# Mutating a nanobody against a DUF3568 family protein

The target was a DUF3568 family protein from the Bacteroidota/Chlorobiota group, possibly a single domain of it: MMTIDKPGKSKQELLNSLEKLKTDFAKEISEYDVKLSPITDGYNLKGSKKIVFIEFSVDVNIQAEEGKYVINYTSKNVPQGQIDKAMVKVKEVLDKC

The starting nanobody was: QVQLQESGGGLVQAGSSLRLACAATGSIFDIFGMGWYRQAPGKQRGMVAIIVSEDNTYYADSVKGRFTISRDNAKNTVYLQMNSLKPEDTATYYCHAVTGDILELSREDYDYWGQGTQVTVSS

Backbone model:
């Protein structure tokens, strides 16, 4: 679990920011093998690939709460360095909104 | 572009051991996993052993307890230690690698195969 503090921002303000991010990046999301789905108070992002008998997957929830974003993820068979890189990118994007 | 080079195959008697190696070179990004597959004449290519991280290995039932896969992450090299070899282990052994990042905004698949190395086990 990772949190991104947004002092002074309401839950609704953060939800609006997530919706704008989804809209601003809609083309990029649709062009890549990432499935985006709405969930309560946020979005789920899922990527996976199956090679022969092994599935590689990452599943990320980004949810707004009062004054913060809350990020939870699970993964299967993905190197930790890949996960760390992805989480740095998520933080960079969400810090700006 | 990734290139896979197998080595260590040969002709041995039943009960013997061999160690295969597969080195990945070229435009290598992150490697998710490497593994060994084998194909005997007239049969489909089948999984032998896969390593996706230092802790996650998978084996076909027919080789479990006899074969051990290991990886040198610094060298992008995978090894297959084959002990107690049997005539039914006779096959061409192929290295396979999955490279890339399923979280990046790229759609290209990065799975690669080697040319194969022959293992022949005589009675």
């Amino acid at each position: 679990m990772m949190t991104i503090d947004k002092p002074g921002k309401s839950k609704q303000e953060l939800l609006n920011s997530l919706e704008k991010l989804k809209t601003d990046f809609a083309k990029e999301i649709s062009e890549y093998d990432v499935k985006l789905s709405p969930i309560t108070d946020g979005y789920n992002l899922k990527g996976s690939k199956k090679i022969v008998f092994i599935e590689f997957s990452v599943d990320v929830n980004i949810q707004a709460e009062e004054g913060k974003y809350v990020i939870n993820y699970t993964s299967k068979n993905v190197p930790q360095g890949q996960i760390d890189k992805a989480m740095v990118k998520v933080k960079e994007v969400l810090d700006k909104c | 572009q990734v290139q896979l080079q197998e080595s260590g195959g040969g002709l041995v008697q039943a009960g013997s051991s061999l160690r295969l190696a597969c080195a990945a070179t070229g435009s290598i990004f992150d490697i998710f996993g490497m593994g060994w597959y084998r194909q005997a004449p007239g049969k489909q290519r089948g999984m032998v052993a896969i390593i996706v991280s230092e802790d996650n290995t998978y084996y076909a039932d027919s080789v479990k307890g006899r074969f051990t896969i290991s990886r040198d992450n610094a060298k992008n090299t995978v090894y297959l230690q084959m002990n107690s070899l049997k005539p039914e282990d006779t096959a061409t052994y192929y290295c396979h690698a999955v490279t890339g990042d399923i979280l990046e905004l790229s759609r290209e698949d990065y799975d690669y195969w080697g040319q194969g190395t022959q293992v022949t086990v005589s009675s």

Numbering is sequential along each chain, rather than by an antibody scheme. The target site combined a greasy patch of strand and loop (Ile51, Val52, Phe53, Ile54, Phe56), a loop from Asn77 to Pro79, and a helix bearing Gln82, Lys85 and Lys89. The nanobody met it with framework residues and all three binding loops, CDR1 to CDR3.

Structures and outcomes alike were computed, so each verdict is a prediction rather than an assay result. Every mutation was in the nanobody, and each mutant was compared with the parent sequence, the best design up to that point.

## Aspartate 30 to serine, isoleucine 102 to tyrosine, aspartate 109 to glutamine

This mutant was expected to be a weaker binder. CDR1's Asp30 had hydrogen-bonded to target Gln82, while in CDR3 Ile102 only grazed the target and Asp109 made no lasting contact. The mutant could not be placed reliably, leaving the cause unclear.

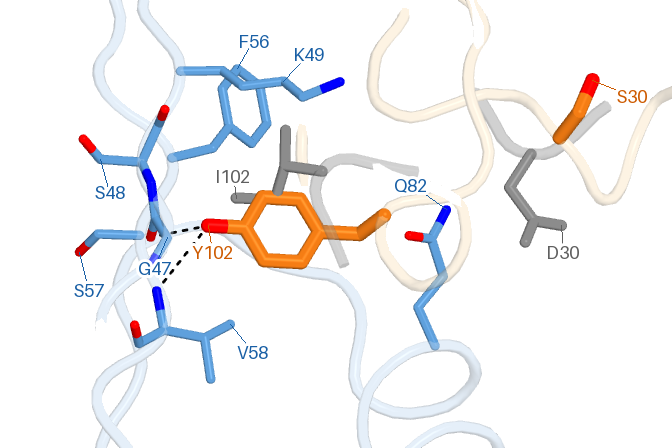
Isoleucine 102 to tyrosine and aspartate 30 to serine, old side chains gray and new ones orange, with target Lys49, Phe56, Val58 and Gln82 in blue. Each close-up shows one of several predicted models, with close polar atoms joined by dashes; a bond that most other predictions lack is treated as absent in the text.

## Glycine 33 to leucine, glutamate 54 to asparagine, serine 106 to glycine

Together these were expected to make a stronger binder, and they formed the new parent sequence. Leu33 in CDR1 packed against target Ile51 and Phe56, which glycine had not engaged. Asn54 in CDR2 stayed free, and Gly106 in CDR3 only brushed target Asp33. Covering greasy surface plausibly helped, although the whole pose also shifted.

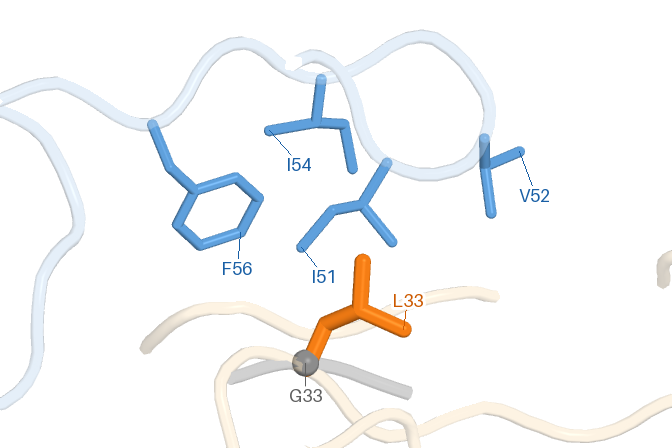
Glycine 33 to leucine, with target Ile51, Val52, Ile54 and Phe56.

## Phenylalanine 29 to valine, valine 52 to isoleucine, valine 98 to asparagine

Predicted binding was about unchanged, and the parent stayed. Ile52 in CDR2 kept valine's contacts with target Ile54 and Phe56 and added Asn77. CDR1's Val29 gained a backbone hydrogen bond to target Gln82, and CDR3's Asn98 bonded to target Lys49. Losses elsewhere, including the bond from nanobody Asn56 to target Asn77, may have offset these gains.

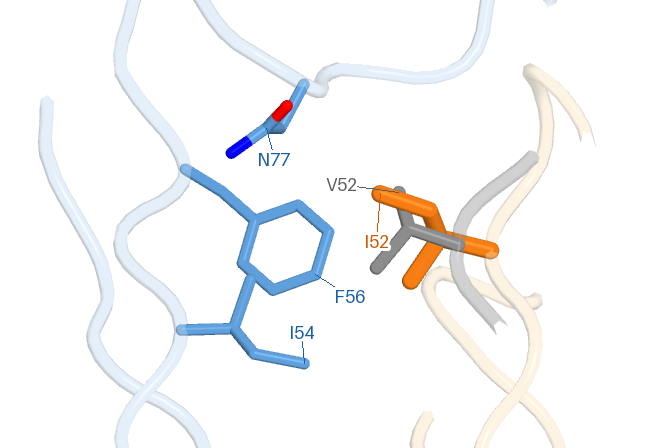
Valine 52 to isoleucine, with target Ile54, Phe56 and Asn77.

## Leucine 105 to aspartate, arginine 107 to asparagine

This CDR3 pair was expected to bind about as well as the parent and was not kept. Position 105 traded target Gly47 and Lys49 for Tyr32, and position 107 lost its faint contact with Lys49. Neither side chain seemed essential in this pose.

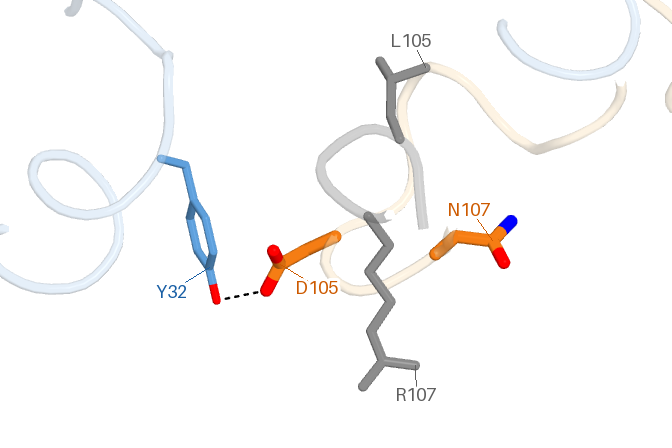
Leucine 105 to aspartate and arginine 107 to asparagine near target Tyr32, with the old binder laid onto the new pose.

## Phenylalanine 29 to tryptophan, tyrosine 58 to valine, isoleucine 102 to threonine

A weaker binder was expected, and no dependable pose emerged. Phe29 had been marginal, but CDR2's Tyr58 had covered target Phe53 and Ile54, and Ile102 had rested on target Val58 and Val78. Shrinking the former and making the latter polar could each have cost hydrophobic packing.

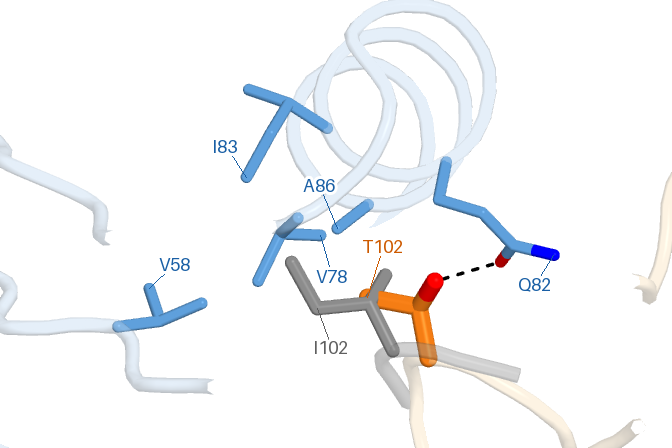
Isoleucine 102 to threonine, with target Val58, Val78, Gln82, Ile83 and Ala86.

## Phenylalanine 32 to proline, tyrosine 58 to phenylalanine, arginine 107 to lysine

The mutant was expected to be neither stronger nor weaker, so the parent remained. Pro32 in CDR1 held target Phe56 and Pro79 but released Ile51 and Gln82. Phe58 preserved tyrosine's packing, suggesting that the ring mattered more than the hydroxyl here. Lys107 formed a salt bridge with target Glu31, while those to target Lys85 disappeared.

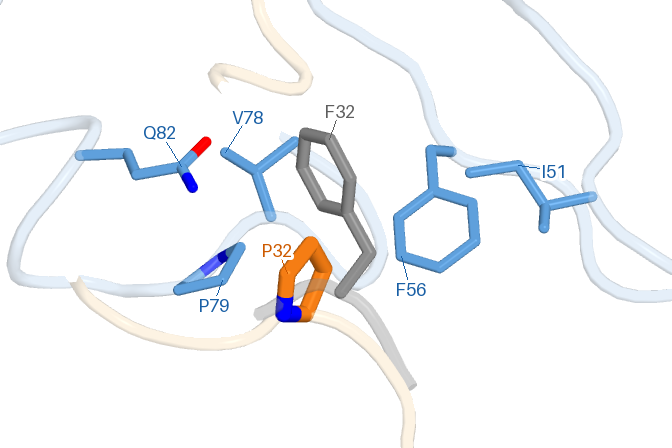
Phenylalanine 32 to proline, with target Ile51, Phe56, Pro79 and Gln82.

## Tyrosine 58 to glutamine, glycine 100 to asparagine, leucine 103 to tyrosine

These mutations were expected to weaken binding. Gln58 only skimmed target Phe53 and Ile54, probably a poor substitute for a flat ring. In CDR3, Asn100 kept the backbone bond to target Gln82, and Tyr103 exchanged target Ala86 for Lys85 while retaining Lys89.

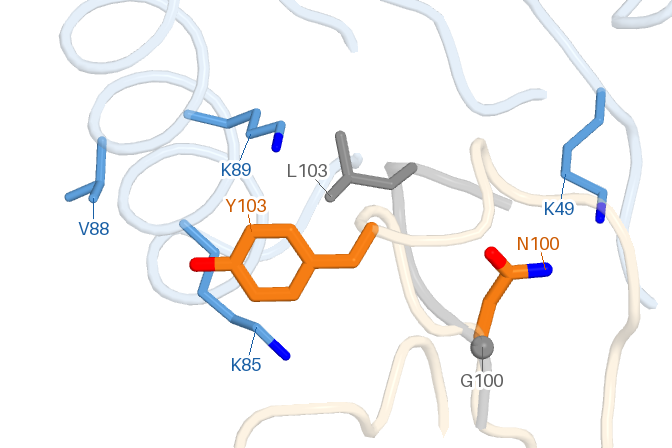
Leucine 103 to tyrosine and glycine 100 to asparagine near target Lys49, Lys85 and Lys89, with the old binder laid onto the new pose.

## Valine 52 to leucine, glutamate 104 to histidine

Expected to be a stronger binder, this mutant became the parent sequence. Leu52 reached target Asn77 as well as Ile54 and Phe56, and nanobody Asn54 gained a hydrogen bond to Asn77. In CDR3, Glu104 had only grazed target Lys49, whereas His104 lay against target Glu31. Either the longer aliphatic chain or the removal of a negative charge near that glutamate may have helped.

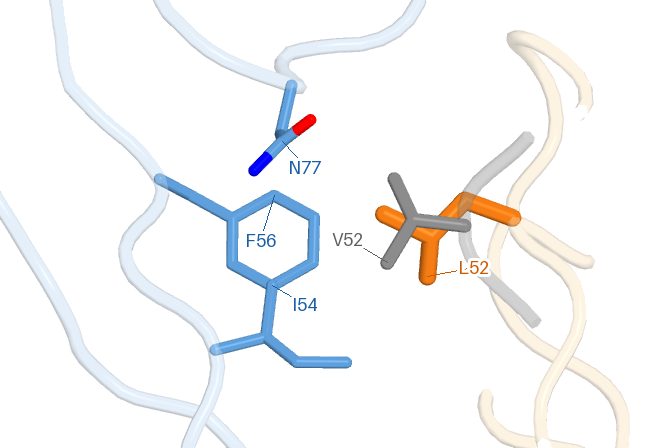
Valine 52 to leucine, with target Ile54, Phe56 and Asn77.

## Leucine 52 to phenylalanine, glycine 100 to isoleucine, histidine 104 to tyrosine

The prediction was a far weaker binder, with no reliable placement. All three side chains grew. A ring might have crowded leucine's place between target Ile54, Phe56 and Asn77, or branched Ile100 might have disturbed the backbone bond to target Gln82.

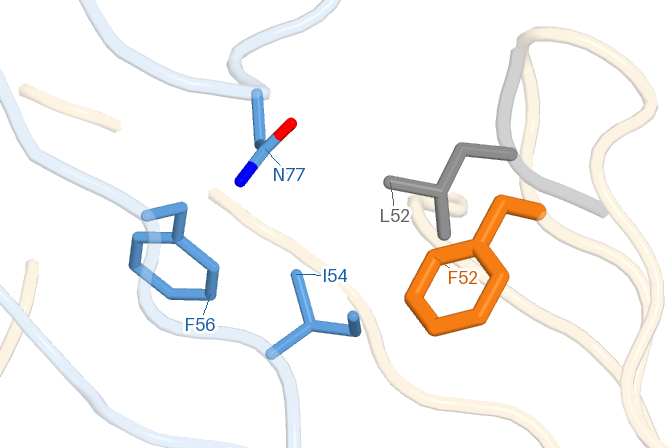
Leucine 52 to phenylalanine, with target Ile54, Phe56 and Asn77.

## Aspartate 109 to proline, tyrosine 110 to glutamate

This CDR3 pair was expected to strengthen binding and was carried forward. Position 109 gave up a salt bridge with target Lys49 and instead packed against target Ile51, as Ile102 now did too. Position 110 had no lasting contact before or after. Proline restricts the backbone and may have steadied the loop.

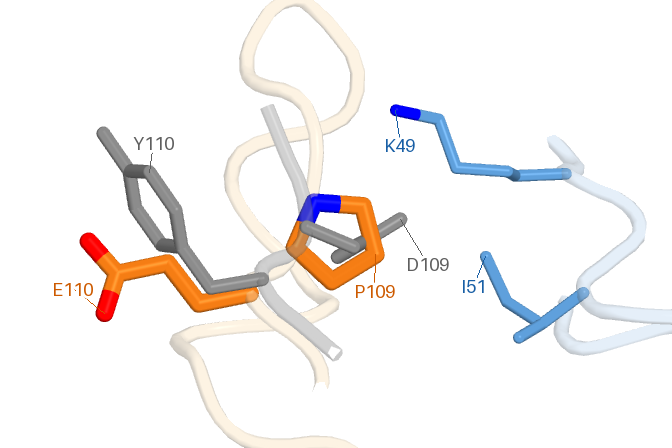
Aspartate 109 to proline and tyrosine 110 to glutamate, with target Lys49 and Ile51.

## Phenylalanine 32 to leucine, asparagine 54 to aspartate, arginine 107 to lysine

The result was expected to be a weaker binder. Leu32 lost target Ile51, Asp54 lost the hydrogen bond to target Asn77, and Lys107 lost the backbone bond to target Lys49. Similar changes at 32 and 107 had been tolerated earlier, so the losses may have mattered only in combination or in this parent.

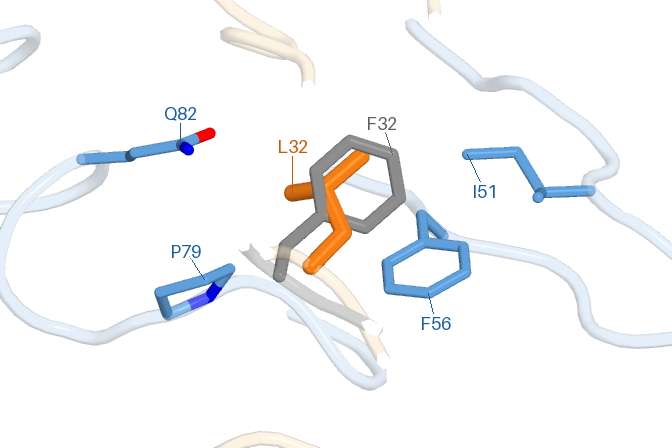
Phenylalanine 32 to leucine, with target Ile51, Phe56, Pro79 and Gln82.

## Tyrosine 58 to proline, glycine 100 to asparagine, leucine 105 to proline

Weaker binding was expected of this mutant. Pro58 retained target Phe53 but not Ile54, and Asn100 still bonded to target Gln82. Pro105, which has no backbone amide hydrogen, lost the bond to target Lys49 and moved to Glu31 and Tyr32. Ile102 also lost hydrophobic contacts, suggesting a rearranged CDR3.

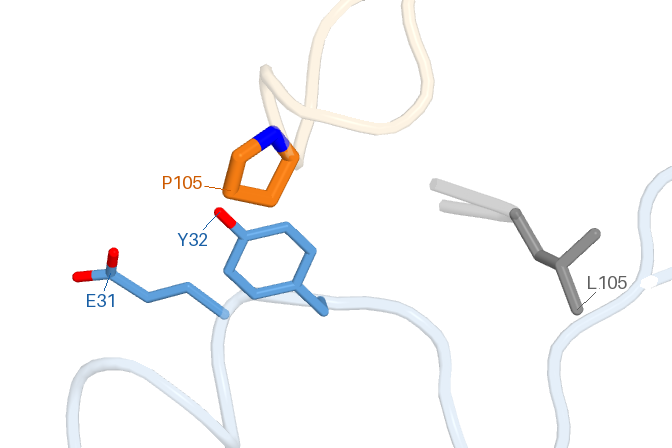
Tyrosine's neighbours aside, the view shows leucine 105 to proline near target Glu31 and Tyr32, with the old binder laid onto the new pose.

## Serine 53 to phenylalanine, asparagine 54 to serine, histidine 104 to isoleucine

This combination was expected to bind more weakly. CDR2 gained contact, with Phe53 against target Pro79 and Ser54 bonded to the backbone of target Asn77. However, Ile104 left target Tyr32, where histidine had settled, and Val98 and Ile102 left target Ile51. The CDR3 losses may have outweighed the gains.

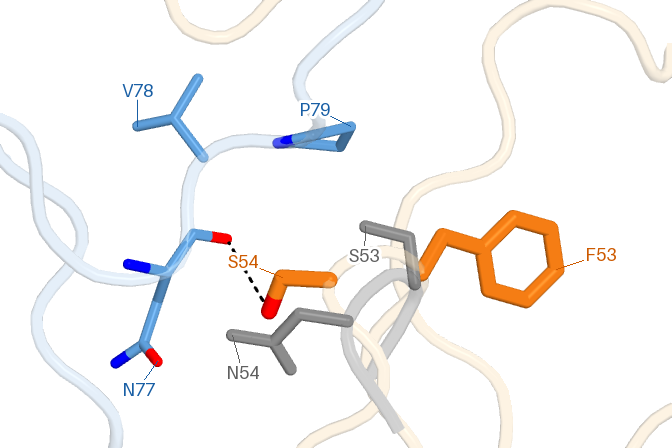
Asparagine 54 to serine and serine 53 to phenylalanine, with target Asn77, Val78 and Pro79.

## Leucine 33 to asparagine, arginine 107 to tyrosine

A much weaker binder was expected, and its pose was uncertain. Leu33 had lightly touched target Ile51, Val52, Ile54 and Phe56, whose side chains offer an amide no hydrogen-bond partner. That mismatch was a plausible cause, although replacing Arg107, whose backbone bond went to target Lys49, could also have contributed.

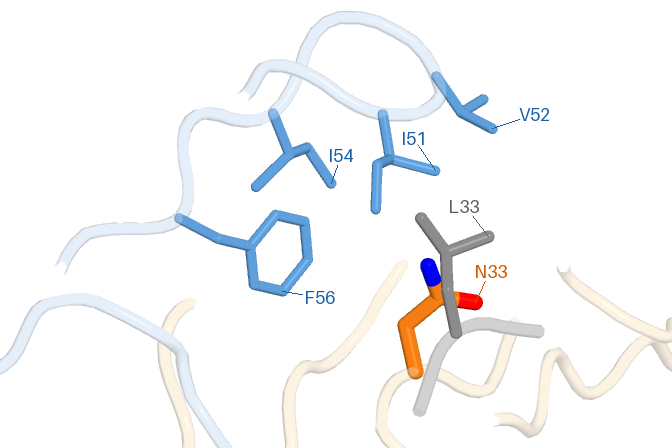
Leucine 33 to asparagine, with target Ile51, Val52, Ile54 and Phe56.

## Leucine 52 to phenylalanine, glycine 106 to aspartate

This pair was expected to weaken binding greatly. The pose shifted, and Phe52 kept target Asn77 but lost Ile54. Asp106 formed salt bridges with target Lys85 and Lys89, while nanobody Ile50 lost target Val52 and Phe53. The new charge pairs apparently could not compensate for disturbed packing.

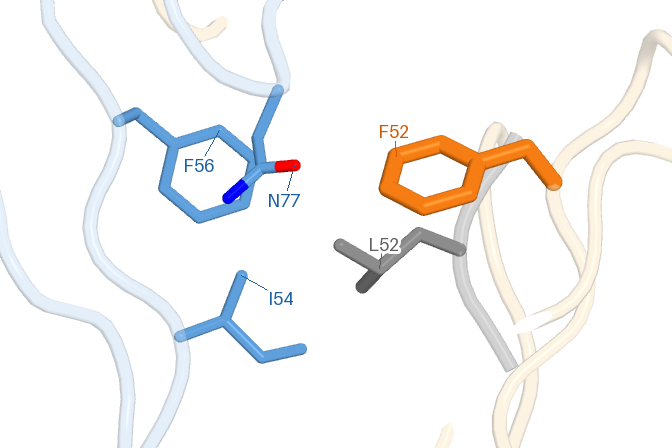
Leucine 52 to phenylalanine, with target Ile54, Phe56 and Asn77.

## Leucine 33 to methionine, leucine 52 to isoleucine, asparagine 54 to serine

The mutant was expected to be a stronger binder and replaced the parent sequence. Met33 packed against target Ile51, Ile54 and Phe56, which leucine had only brushed, perhaps because its flexible chain fitted better. Ile52 exchanged target Ile54 for Phe56 and kept Asn77. Ser54 lost the hydrogen bond to target Asn77, but Tyr58 gained one.

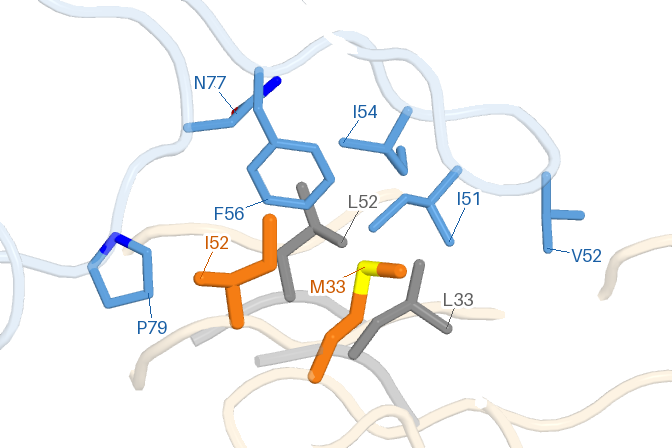
Leucine 52 to isoleucine and leucine 33 to methionine, with target Ile51, Ile54, Phe56 and Asn77.

## Aspartate 101 to glutamate, leucine 103 to glycine, leucine 105 to glutamate

These CDR3 mutations were expected to give a far weaker binder. In the parent, Asp101 paired with target Lys85, Leu103 packed against target Val58, Val78, Gln82 and Ile83, and Leu105 lay along target Lys85, Ala86 and Lys89. Glu101 lost the salt bridge, while Gly103 and Glu105 made backbone bonds to target Asp33 and Glu31 instead. Without its leucines, the loop seemed to lose its hold on the helix.

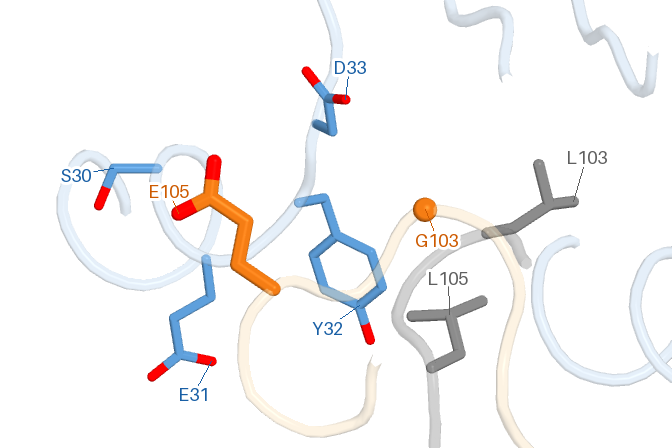
Leucine 103 to glycine and leucine 105 to glutamate near target Glu31, Tyr32 and Asp33, with the old binder laid onto the new pose.

## Phenylalanine 32 to isoleucine, aspartate 101 to glutamine

Predicted binding fell sharply. The pose moved, Ile32 kept target Pro79 but lost Phe56, and neutral Gln101 could not form the salt bridge with target Lys85. Either loss might have been responsible.

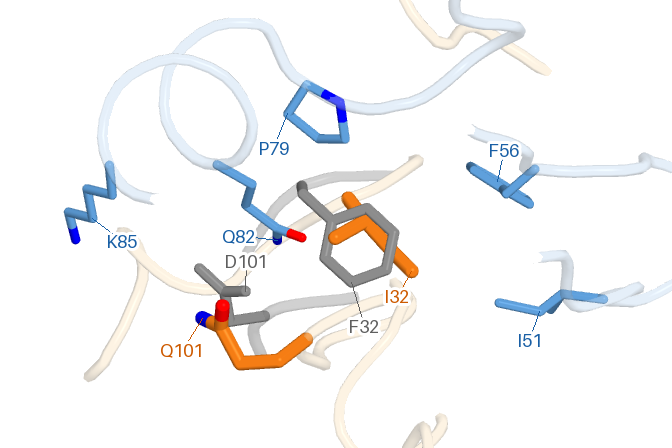
Phenylalanine 32 to isoleucine and aspartate 101 to glutamine, with target Phe56, Pro79, Gln82 and Lys85.

## Isoleucine 52 to tyrosine, isoleucine 102 to tryptophan

This mutant was expected to be a much weaker binder and had no trustworthy pose. Ile52 had fitted against target Phe56 and Asn77, and Ile102 against target Lys49, Phe56 and Val78. Large rings probably overfilled one or both spaces.

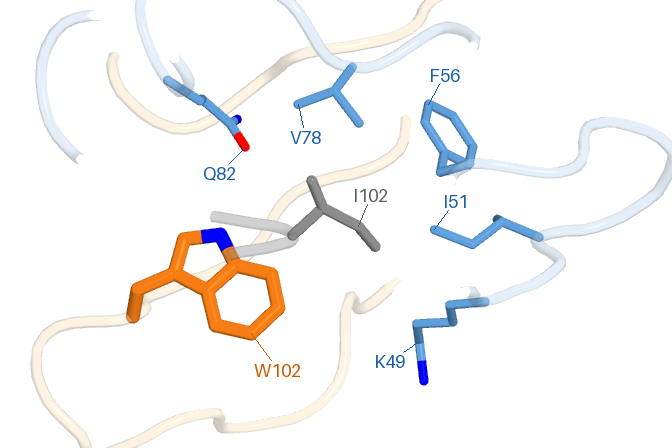
Isoleucine 102 to tryptophan near target Lys49, Phe56, Val78 and Gln82, with the mutant laid onto the parent's pose.

## The resulting design

The best design overall was: QVQLQESGGGLVQAGSSLRLACAATGSIFDIFMMGWYRQAPGKQRGMVAIIISSDNTYYADSVKGRFTISRDNAKNTVYLQMNSLKPEDTATYYCHAVTGDILHLGREPEDYWGQGTQVTVSS

It carried Met33, Ile52, Ser54, His104, Gly106, Pro109 and Glu110. Its interface was confidently predicted, and it was expected to be a far stronger binder than the starting nanobody.

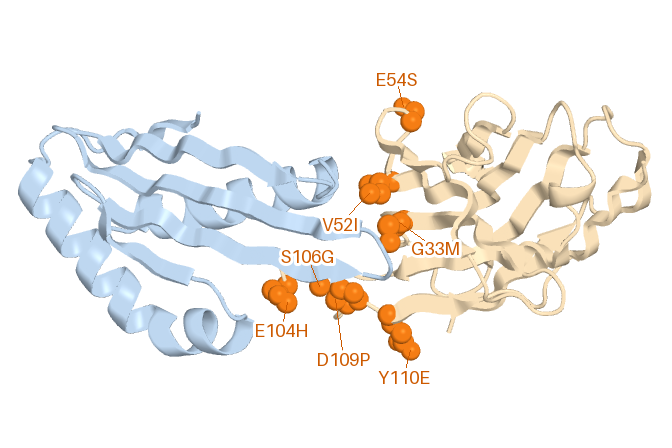
The final complex, with the target pale blue, the nanobody pale orange and side chains that differ from the start as orange spheres.

## What this target wants from a binder

The predictions favored close hydrophobic cover of the target's patch from Ile51 to Phe56. Methionine or leucine suited nanobody position 33, and isoleucine or leucine suited 52, supported by Phe32, Tyr37, Met47, Ile50 and Val98. Position 58 favored an aromatic ring, and in the final design Tyr58 joined Asn56 in hydrogen-bonding to target Asn77.

In CDR3, the favored arrangement had backbone bonds from Gly100 and Ile102 to target Gln82, Asp101 paired with target Lys85, and His104 against target Tyr32. Aliphatic side chains at 102, 103 and 105 covered the target's strand, loop and helix.

The predictions disfavored mutants with a ring at 52, a polar residue at 33, no aromatic ring at 58, or a replacement for Asp101 or Ile102. New salt bridges did not guarantee improvement. Because mutations always came in groups, each of these preferences remains an inference.